# Minibinder edits against Methylobacterium cytochrome C

The target is cytochrome C from Methylobacterium, possibly a single domain of it. The site is largely helical, with hydrophobic patches among charged and polar side chains. All structures and binding effects described here are inferred by computation, not observed.

Target sequence: MVDRRSWLRGGALSIAALWASLTALPATAQGINLPDGAEAAARLPPSDVMAKAPPLLGAGRGDEATFWFYAGQLRYRSYLAAHRDLDRTGHPALFAALIETIGRPVNEYAFGDVTTPARTISMVLEWDRLYPDPSLAGPEHEKTRDGLEGLRKQIMAQADSIRRERQQRGLPNR

Starting 69-residue minibinder: MDFYKKLTKEEKEEFKEILEELKETGMLIIDIDYDSEEELEKVAEGENNYFTPEEMENLFYVKLKRKKK

This is the structural model for those sequences.
């Protein structure tokens, strides 16, 4: 809920020209409108961040659920990349289970409009920049961020294929 | 460690099904020739733009264990 006024430019301020044009530039730069509690969540364990998604998805707030799933996933991947000697039955198994149980329904929602996951990934990367976890700082975290940015680019590059595959499988395309 | 080469024939078929599920949900965005052992091995080794080989193995293990329930 940091700045919901960026959403007003289309509605209450549709007098277009003056401030709307100027706010359109800042609104495009500020088009990243983080969910409520984004700063506090940056201090949570990654599994707790991912766990925010299911109740939001069930409440019809799928875009917010998508944000939390990818936000927690970024942090968990970064942690695992920096700690490669962990017992497989611990964090690695938990992460894989969360990907399956949370990620499956979230992505089934999110990829119904491929611009949703692409935009959401941009929001996650900005959240991570604004509220970094210093304990994760380093080359493994930067590689993890690069991987997520690569996924965003691939989603946009493959948008038509994703929609076609979903249609063939009977999944909705919004 | 190349977990794909250690899979049984039946497990390799399960791996293909898992890859299709991942593509269907948008978690894996690549074209895969499922008749090519070489391509399947490359996907398992991380040529999929997102999952590392360790993540692919852990995801497979979790999904396979779930199917055995």
């Amino acid at each position: 809920m940091v700045d919901r006024r960026s959403w007003l430019r289309g509605g209450a301020l549709s007098i277009a020209a003056l401030w709307a044009s100027l706010t359109a530039l800042p609104a495009t730069a500020q088009g990243i409108n983080l969910p409520d509690g984004a700063e506090a969540a940056a201090r949570l364990p990654p599994s707790d961040v991912m766990a925010k998604a299911p109740p939001l998805l069930g409440a019809g707030r799928g875009d917010e659920a998508t944000f939390w799933f990818y936000a927690g996933q970024l942090r968990y991947r970064s942690y695992l990349a920096a700690h490669r000697d962990l017992d497989r039955t611990g964090h690695p198994a938990l992460f894989a289970a969360l990907i399956e149980t949370i990620g499956r329904p979230v992505n089934e929602y999110a990829f119904g409009d491929v611009t949703t996951p692409a935009r959401t990934i941009s929001m996650v990367l900005e959240w991570d920049r604004l509220y970094p976890d210093p304990s994760l700082a380093g080359p493994e975290h930067e590689k993890t961020r690069d991987g997520l940015e690569g996924l965003r680019k691939q989603i946009m590059a493959q948008a038509d294929s994703i929609r076609r595959e979903r249609q063939q499988r009977g999944l909705p395309n919004r | 460690m190349d977990f794909y080469k250690k899979l049984t024939k039946e497990e390799k078929e399960e791996f293909k099904e898992i890859l299709e599920e991942l593509k269907e949900t948008g978690m894996l965005i690549i074209d895969i020739d499922y008749d090519s052992e070489e391509e399947l091995e490359k996907v398992a080794e991380g040529e999929n733009n997102y999952f590392t080989p360790e993540e692919m193995e852990n995801l497979f293990y979790v999904k396979l264990k779930r199917k055995k329930k």

The binder meets the site with its first and third helices and with loops. Each mutant is made from the current lead, the best design so far, and compared with it. Edits always refer to binder residues.

## T25S, M27F and Y61R

Thr25 in the first helix rests on target Arg104, loop residue Met27 touches target Ile99, and Tyr61 in the third helix has no steady contact. These edits are predicted to make a better binder, which becomes the current lead. Ser25 keeps Arg104 and adds a backbone hydrogen bond to target Asn107, Phe27 spreads over target Phe69, Ile99, Gly103 and Asn107, and Arg61 stays unengaged. Binder Leu59 also gains Ile99. The ring's broader packing plausibly helps, although no edit is isolated.

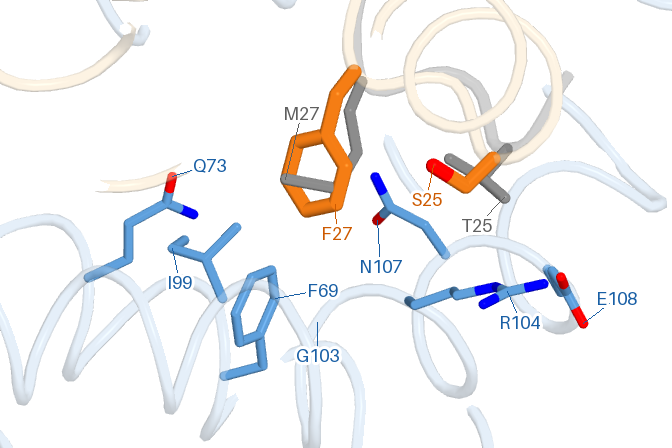
M27F and T25S near target Phe69, Ile99, Arg104 and Asn107, with old side chains gray, new ones orange and target residues blue. Dashes in these pictures mark polar contacts in a single prediction; the description keeps to bonds found in a majority of the models.

## N49S, F51A and V62T

Loop residue Asn49 grazes target Gln154, Phe51 lies against target Arg77 and Ile99, and third-helix Val62 covers target Ala96 and Ala97. The mutant is predicted to bind far more loosely and is dropped. It has no reliable pose, but removing a ring and putting a hydroxyl against two alanines could both erode hydrophobic packing.

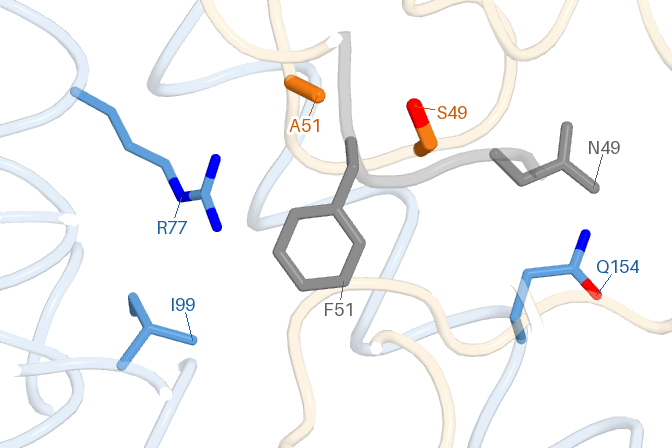
F51A and N49S with target Arg77, Ile99 and Gln154.

## N49G

Here Asn49, with its marginal contact to target Gln154, changes alone. The edit is predicted to be severely detrimental and is discarded. No dependable pose emerges, and so small a contact hardly explains the loss. Asparagine may instead help shape the loop bearing binder Tyr50 and Phe51.

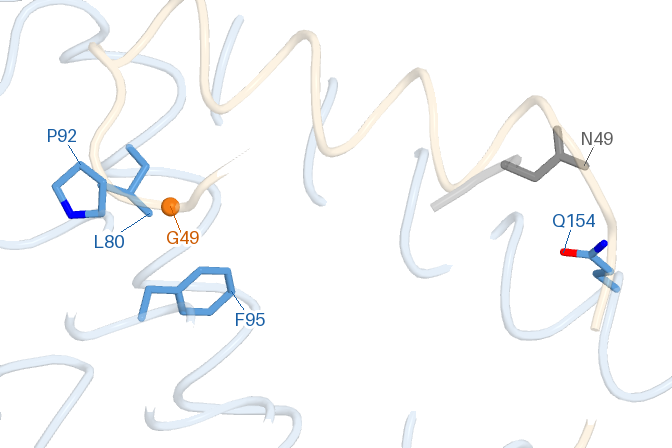
N49G laid onto the earlier pose, with target Leu80, Pro92, Phe95 and Gln154.

## N58E

Asn58, in the third helix, leans on target Arg88. Modelled binding deteriorates, so the lead stands. Glutamate could in principle pair with the arginine, but the pose is uncertain and contacts offer no explanation.

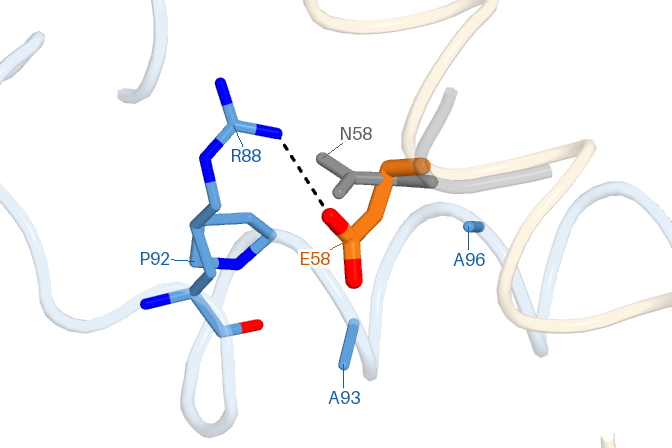
N58E with target Arg88, Pro92, Ala93 and Ala96.

## F27Y and V62N

Phe27 fills the patch around target Phe69 and Ile99, while Val62 sits on target Ala96 and Ala97. The pair is predicted to leave a poorer binder and is not kept. The mutant cannot be placed confidently; both edits add polar groups to mostly nonpolar contacts, which may be costly.

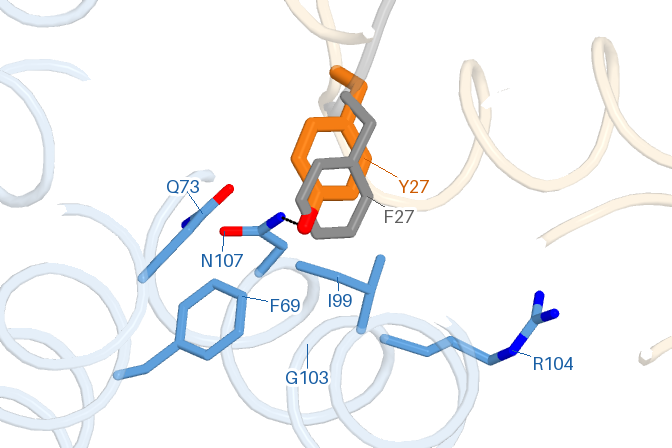
F27Y with target Phe69, Ile99, Gly103 and Asn107.

## F51R and E54A

Phe51 contacts target Arg77 and Ile99, and third-helix Glu54 brushes target Pro92. This mutant is expected to bind much more loosely and is set aside. Its pose is unresolved, though an arginine beside Arg77 would plausibly trade packing for repulsion.

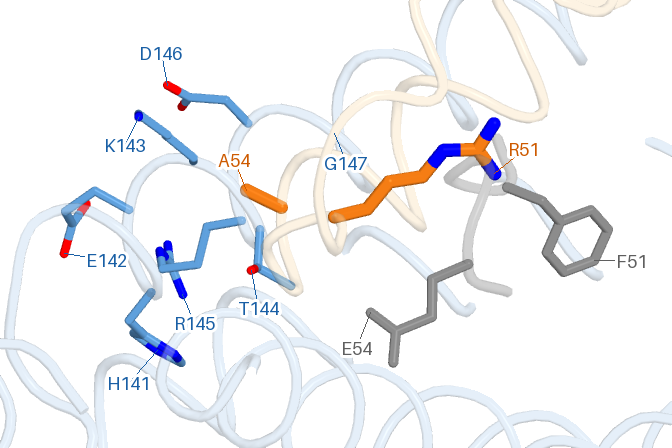
F51R and E54A laid onto the earlier pose, with target His141 through Gly147.

## K63M

Lys63, in the third helix, forms a salt bridge with target Glu100 but also lies near the positive target Arg104. The edit is predicted to be beneficial, and the mutant becomes the current lead. Met63 still packs against Glu100, with neither charge interaction. Relief from repulsion apparently outweighs the lost salt bridge.

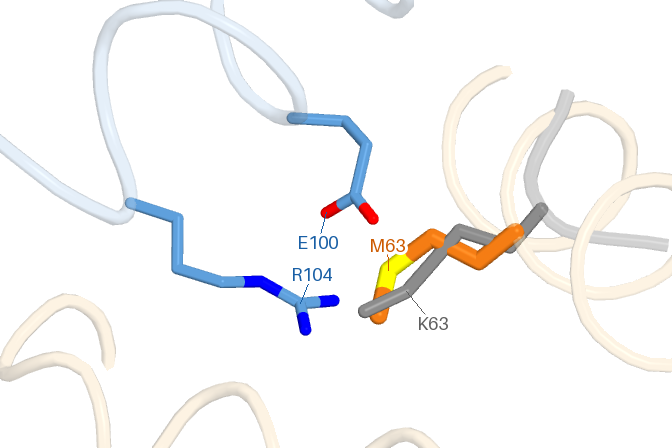
K63M with target Glu100 and Arg104.

## E21D, G26A and N58W

First-helix Glu21 pairs with target Arg104, loop residue Gly26 skims target Asn107 and Phe111, and Asn58 hydrogen-bonds to target Arg88. Predicted binding declines, and the edits are abandoned. Asp21 keeps its salt bridge, Ala26 meets Phe111, and Trp58 exchanges Arg88 for target Leu80, Pro92 and Phe95. Binder Phe51 gains target Arg77, but Phe27, Ile29 and Phe51 lose target Arg104, Ile155 and Ile99, respectively. The added bulk may displace existing packing.

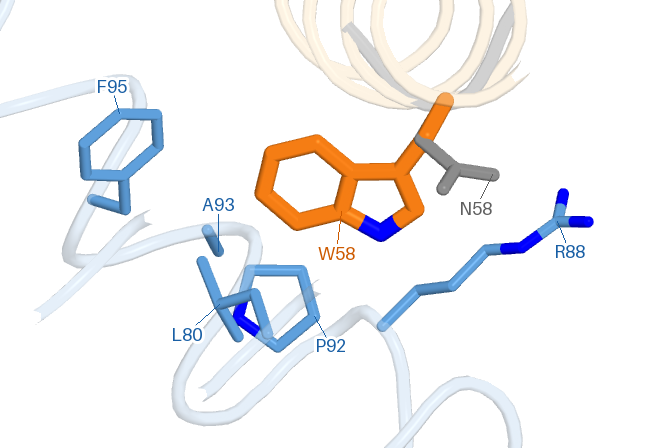
N58W with target Leu80, Arg88, Pro92 and Phe95, the old binder laid onto the new pose.

## K23N and E54N

First-helix Lys23 only grazes target Glu165 and Arg169, while Glu54 now forms a salt bridge with target Arg84. The pair is predicted to make a poorer binder, leaving the lead unchanged. Asn23 stays marginal, and Asn54 merely brushes target Arg84 and Arg88. Losing the charge pair may contribute, though contacts also shift elsewhere.

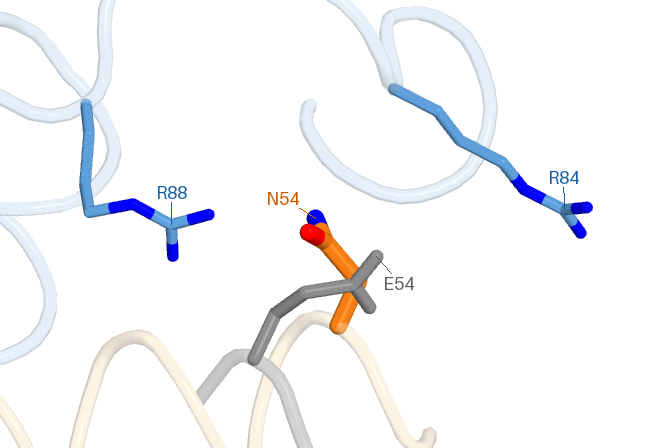
E54N with target Arg84 and Arg88.

## Y50Q and F51D

Loop residue Tyr50 hydrogen-bonds to target Gln73 and Arg77 and packs against target Leu151, while Phe51 touches target Ile99. The computed result is a far looser binder, which is rejected. No trustworthy pose remains, probably because small polar side chains cannot replace the surface of two rings.

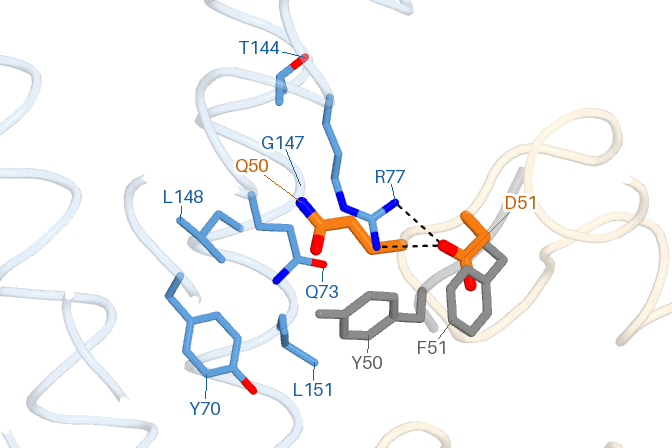
Y50Q and F51D with target Gln73, Arg77 and Leu151.

## K23H and N58E

Lys23 lies at the fringe of target Glu165 and Arg169, and Asn58 hydrogen-bonds to target Arg88. Together the edits are predicted to be strongly beneficial, and this mutant becomes the current lead. Glu58 forms a salt bridge with Arg88 and packs on target Pro92, whereas His23 only skims target Gln158 and Glu165. Binder Ile29 gains target Leu151 and Gln158 but loses Ile162, and at Arg169 a backbone hydrogen bond from binder Glu24 replaces the salt bridge from binder Glu20. Since N58E alone fared worse earlier, the gain may depend on His23, on Met63 or on the combination.

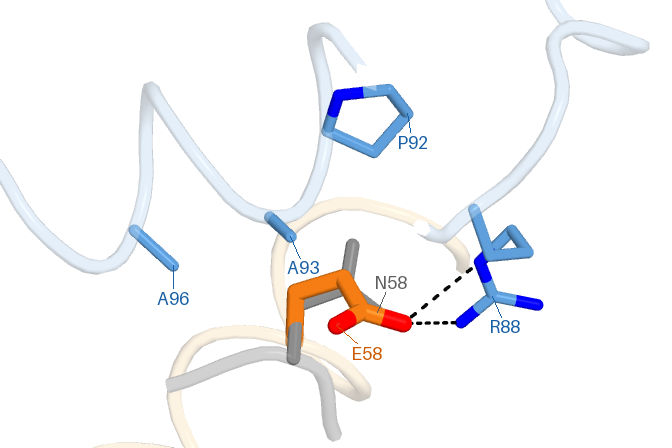
N58E with target Arg88, Pro92, Ala93 and Ala96.

## N49Q and E55L

Asn49 now brushes target Gly147, and third-helix Glu55 lies against target Leu80 and Phe95. Modelled binding deteriorates sharply, and neither edit is retained. The pose is uncertain. Leucine would seem to suit those neighbours, so the cause may be a disturbed loop or the loss of an acid near target Arg77.

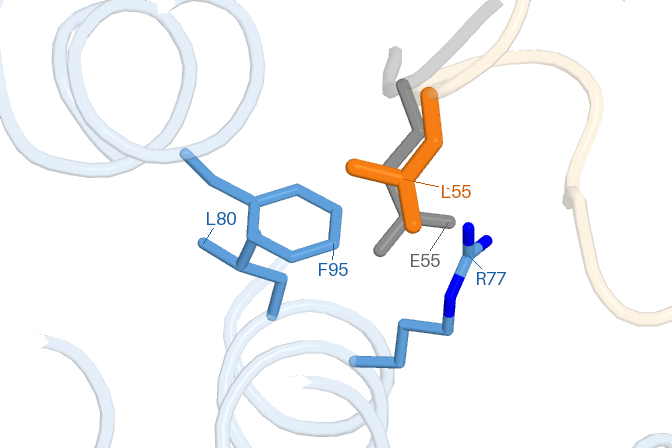
E55L with target Arg77, Leu80 and Phe95.

## Y50E

Tyr50 hydrogen-bonds to target Gln73 and Arg77 and packs against both, as well as target Gly147, Leu148 and Leu151. The edit is predicted to leave a much poorer binder and is discarded. Glu50 gains a salt bridge to Arg77 and keeps the backbone bond and Leu151, but loses Gln73, Gly147 and Leu148. A charge pair seems a poor substitute for a ring filling this pocket.

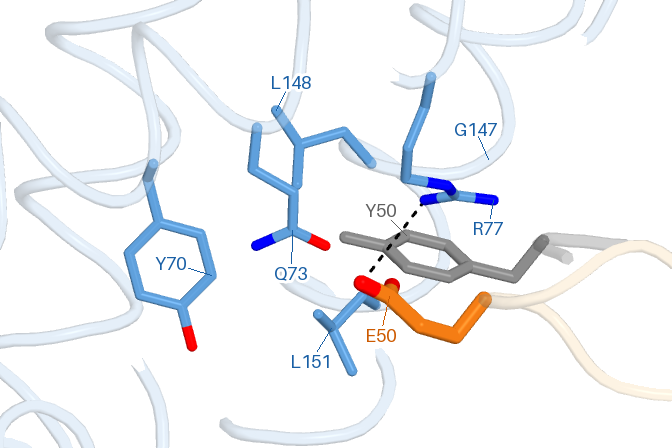
Y50E with target Gln73, Arg77, Gly147, Leu148 and Leu151.

## I29V and N49V

Loop residue Ile29 spans target Leu151, Gln154, Ile155 and Gln158, while Asn49 grazes target Gly147. The mutant is expected to bind far more loosely, so the lead stays. Val29 no longer reaches Leu151, and Val49 has no steady partner. Despite some new polar contacts, binder Phe51 and Thr52 lose target Phe95 and Arg84, consistent with a shifted loop.

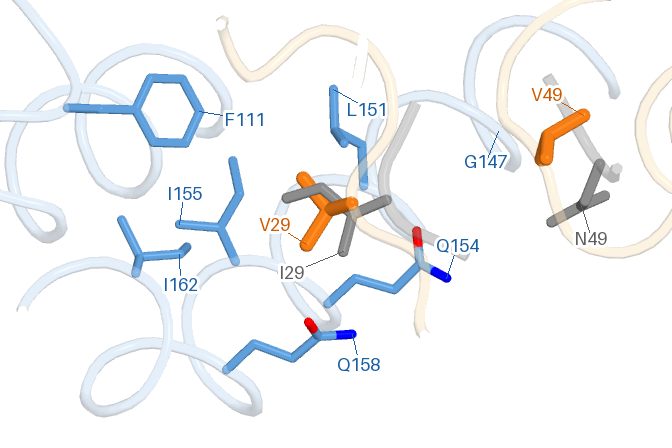
I29V and N49V with target Gly147, Leu151, Gln154 and Ile155.

## G26P, F27V and E57D

Gly26 passes close to target Tyr70, Asn107, Phe111 and Leu151, Phe27 covers the target's Phe69 and Ile99 patch, and third-helix Glu57 pairs with target Arg88. The edits are predicted to be highly detrimental and are dropped. With no reliable pose, a constrained backbone, a missing ring and a shorter acid all remain possible causes.

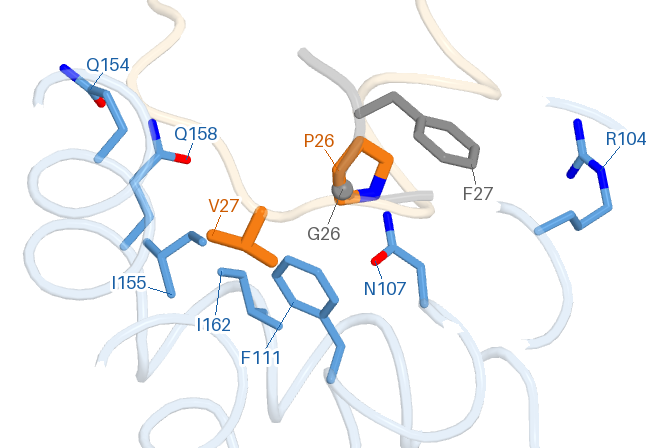
F27V and G26P laid onto the earlier pose, with target Arg104, Asn107 and Phe111.

## E58T and V62N

Glu58 pairs with target Arg88 and touches target Pro92, while Val62 contacts target Ala96, Ala97 and Glu100. Computed binding falls steeply, and the lead is kept. Thr58 retains only Pro92, and Asn62 swaps its packing for a hydrogen bond to the backbone of target Ala93. That bond probably cannot repay both losses.

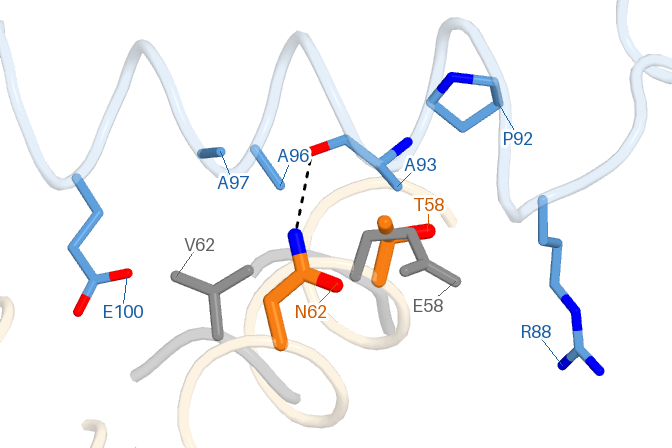
E58T and V62N with target Arg88, Pro92, Ala93 and Ala96.

## F27W and M63N

Phe27 packs against target Phe69, Ile99, Gly103, Arg104 and Asn107, while Met63 now only skims target Glu100 and Arg104. The pair is predicted to make a far poorer binder and is not adopted. No firm pose is found; tryptophan may be too large here, but its effect cannot be separated from that of Asn63.

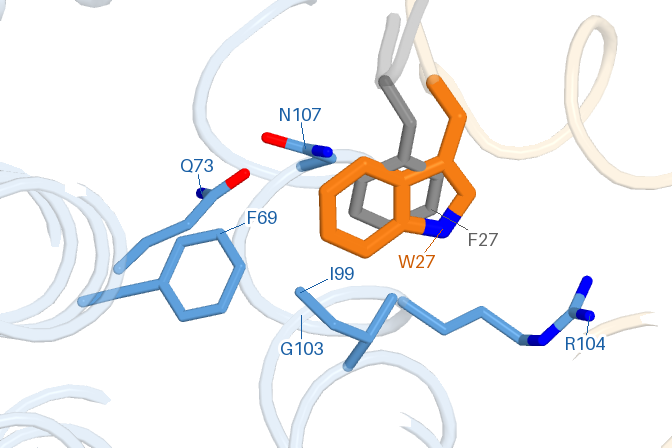
F27W with target Phe69, Ile99, Gly103, Arg104 and Asn107.

## What the target wants

The best design carries K23H, T25S, M27F, N58E, Y61R and K63M. It is predicted to bind far better than the start, with a confidently modelled interface.

Final sequence: MDFYKKLTKEEKEEFKEILEELHESGFLIIDIDYDSEEELEKVAEGENNYFTPEEMEELFRVMLKRKKK

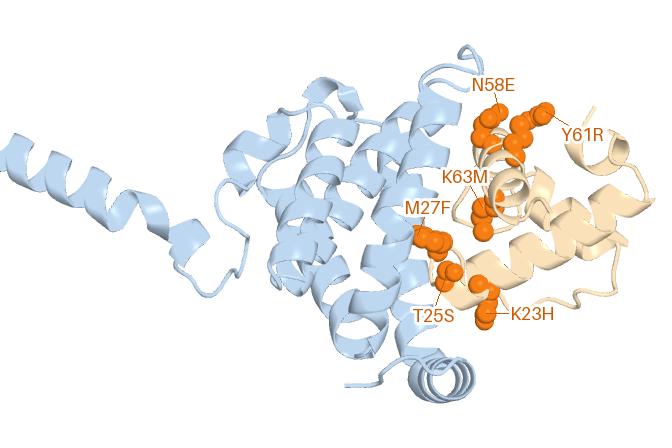
The final complex, with the target pale blue, the binder pale orange and side chains that differ from the start as orange spheres.

The predictions favor hydrophobic anchors in the binder's loops: Phe27 on target Phe69 and Ile99, Ile29 on target Leu151 and Ile155, Tyr50 between target Gln73, Arg77 and Leu151, and Phe51 on target Arg77 and Phe95. Binder Leu59 and Val62 extend this packing over target Ala96, and Ser25 hydrogen-bonds to target Arg104 and Asn107.

Around these anchors, the models favor acids facing the target's arginines: Glu21 at Arg104, Glu54 at Arg84, and Glu57 and Glu58 at Arg88, with Glu58 succeeding only alongside His23 and Met63. At binder position 63, near Arg104, methionine is preferred to lysine.

The predictions argue against shrinking the anchors or making them more polar, enlarging Phe27, and replacing Asn49 despite its sparse contacts. These cautions are firmest for Asn49 and Tyr50, each changed alone; the others rest on combined edits.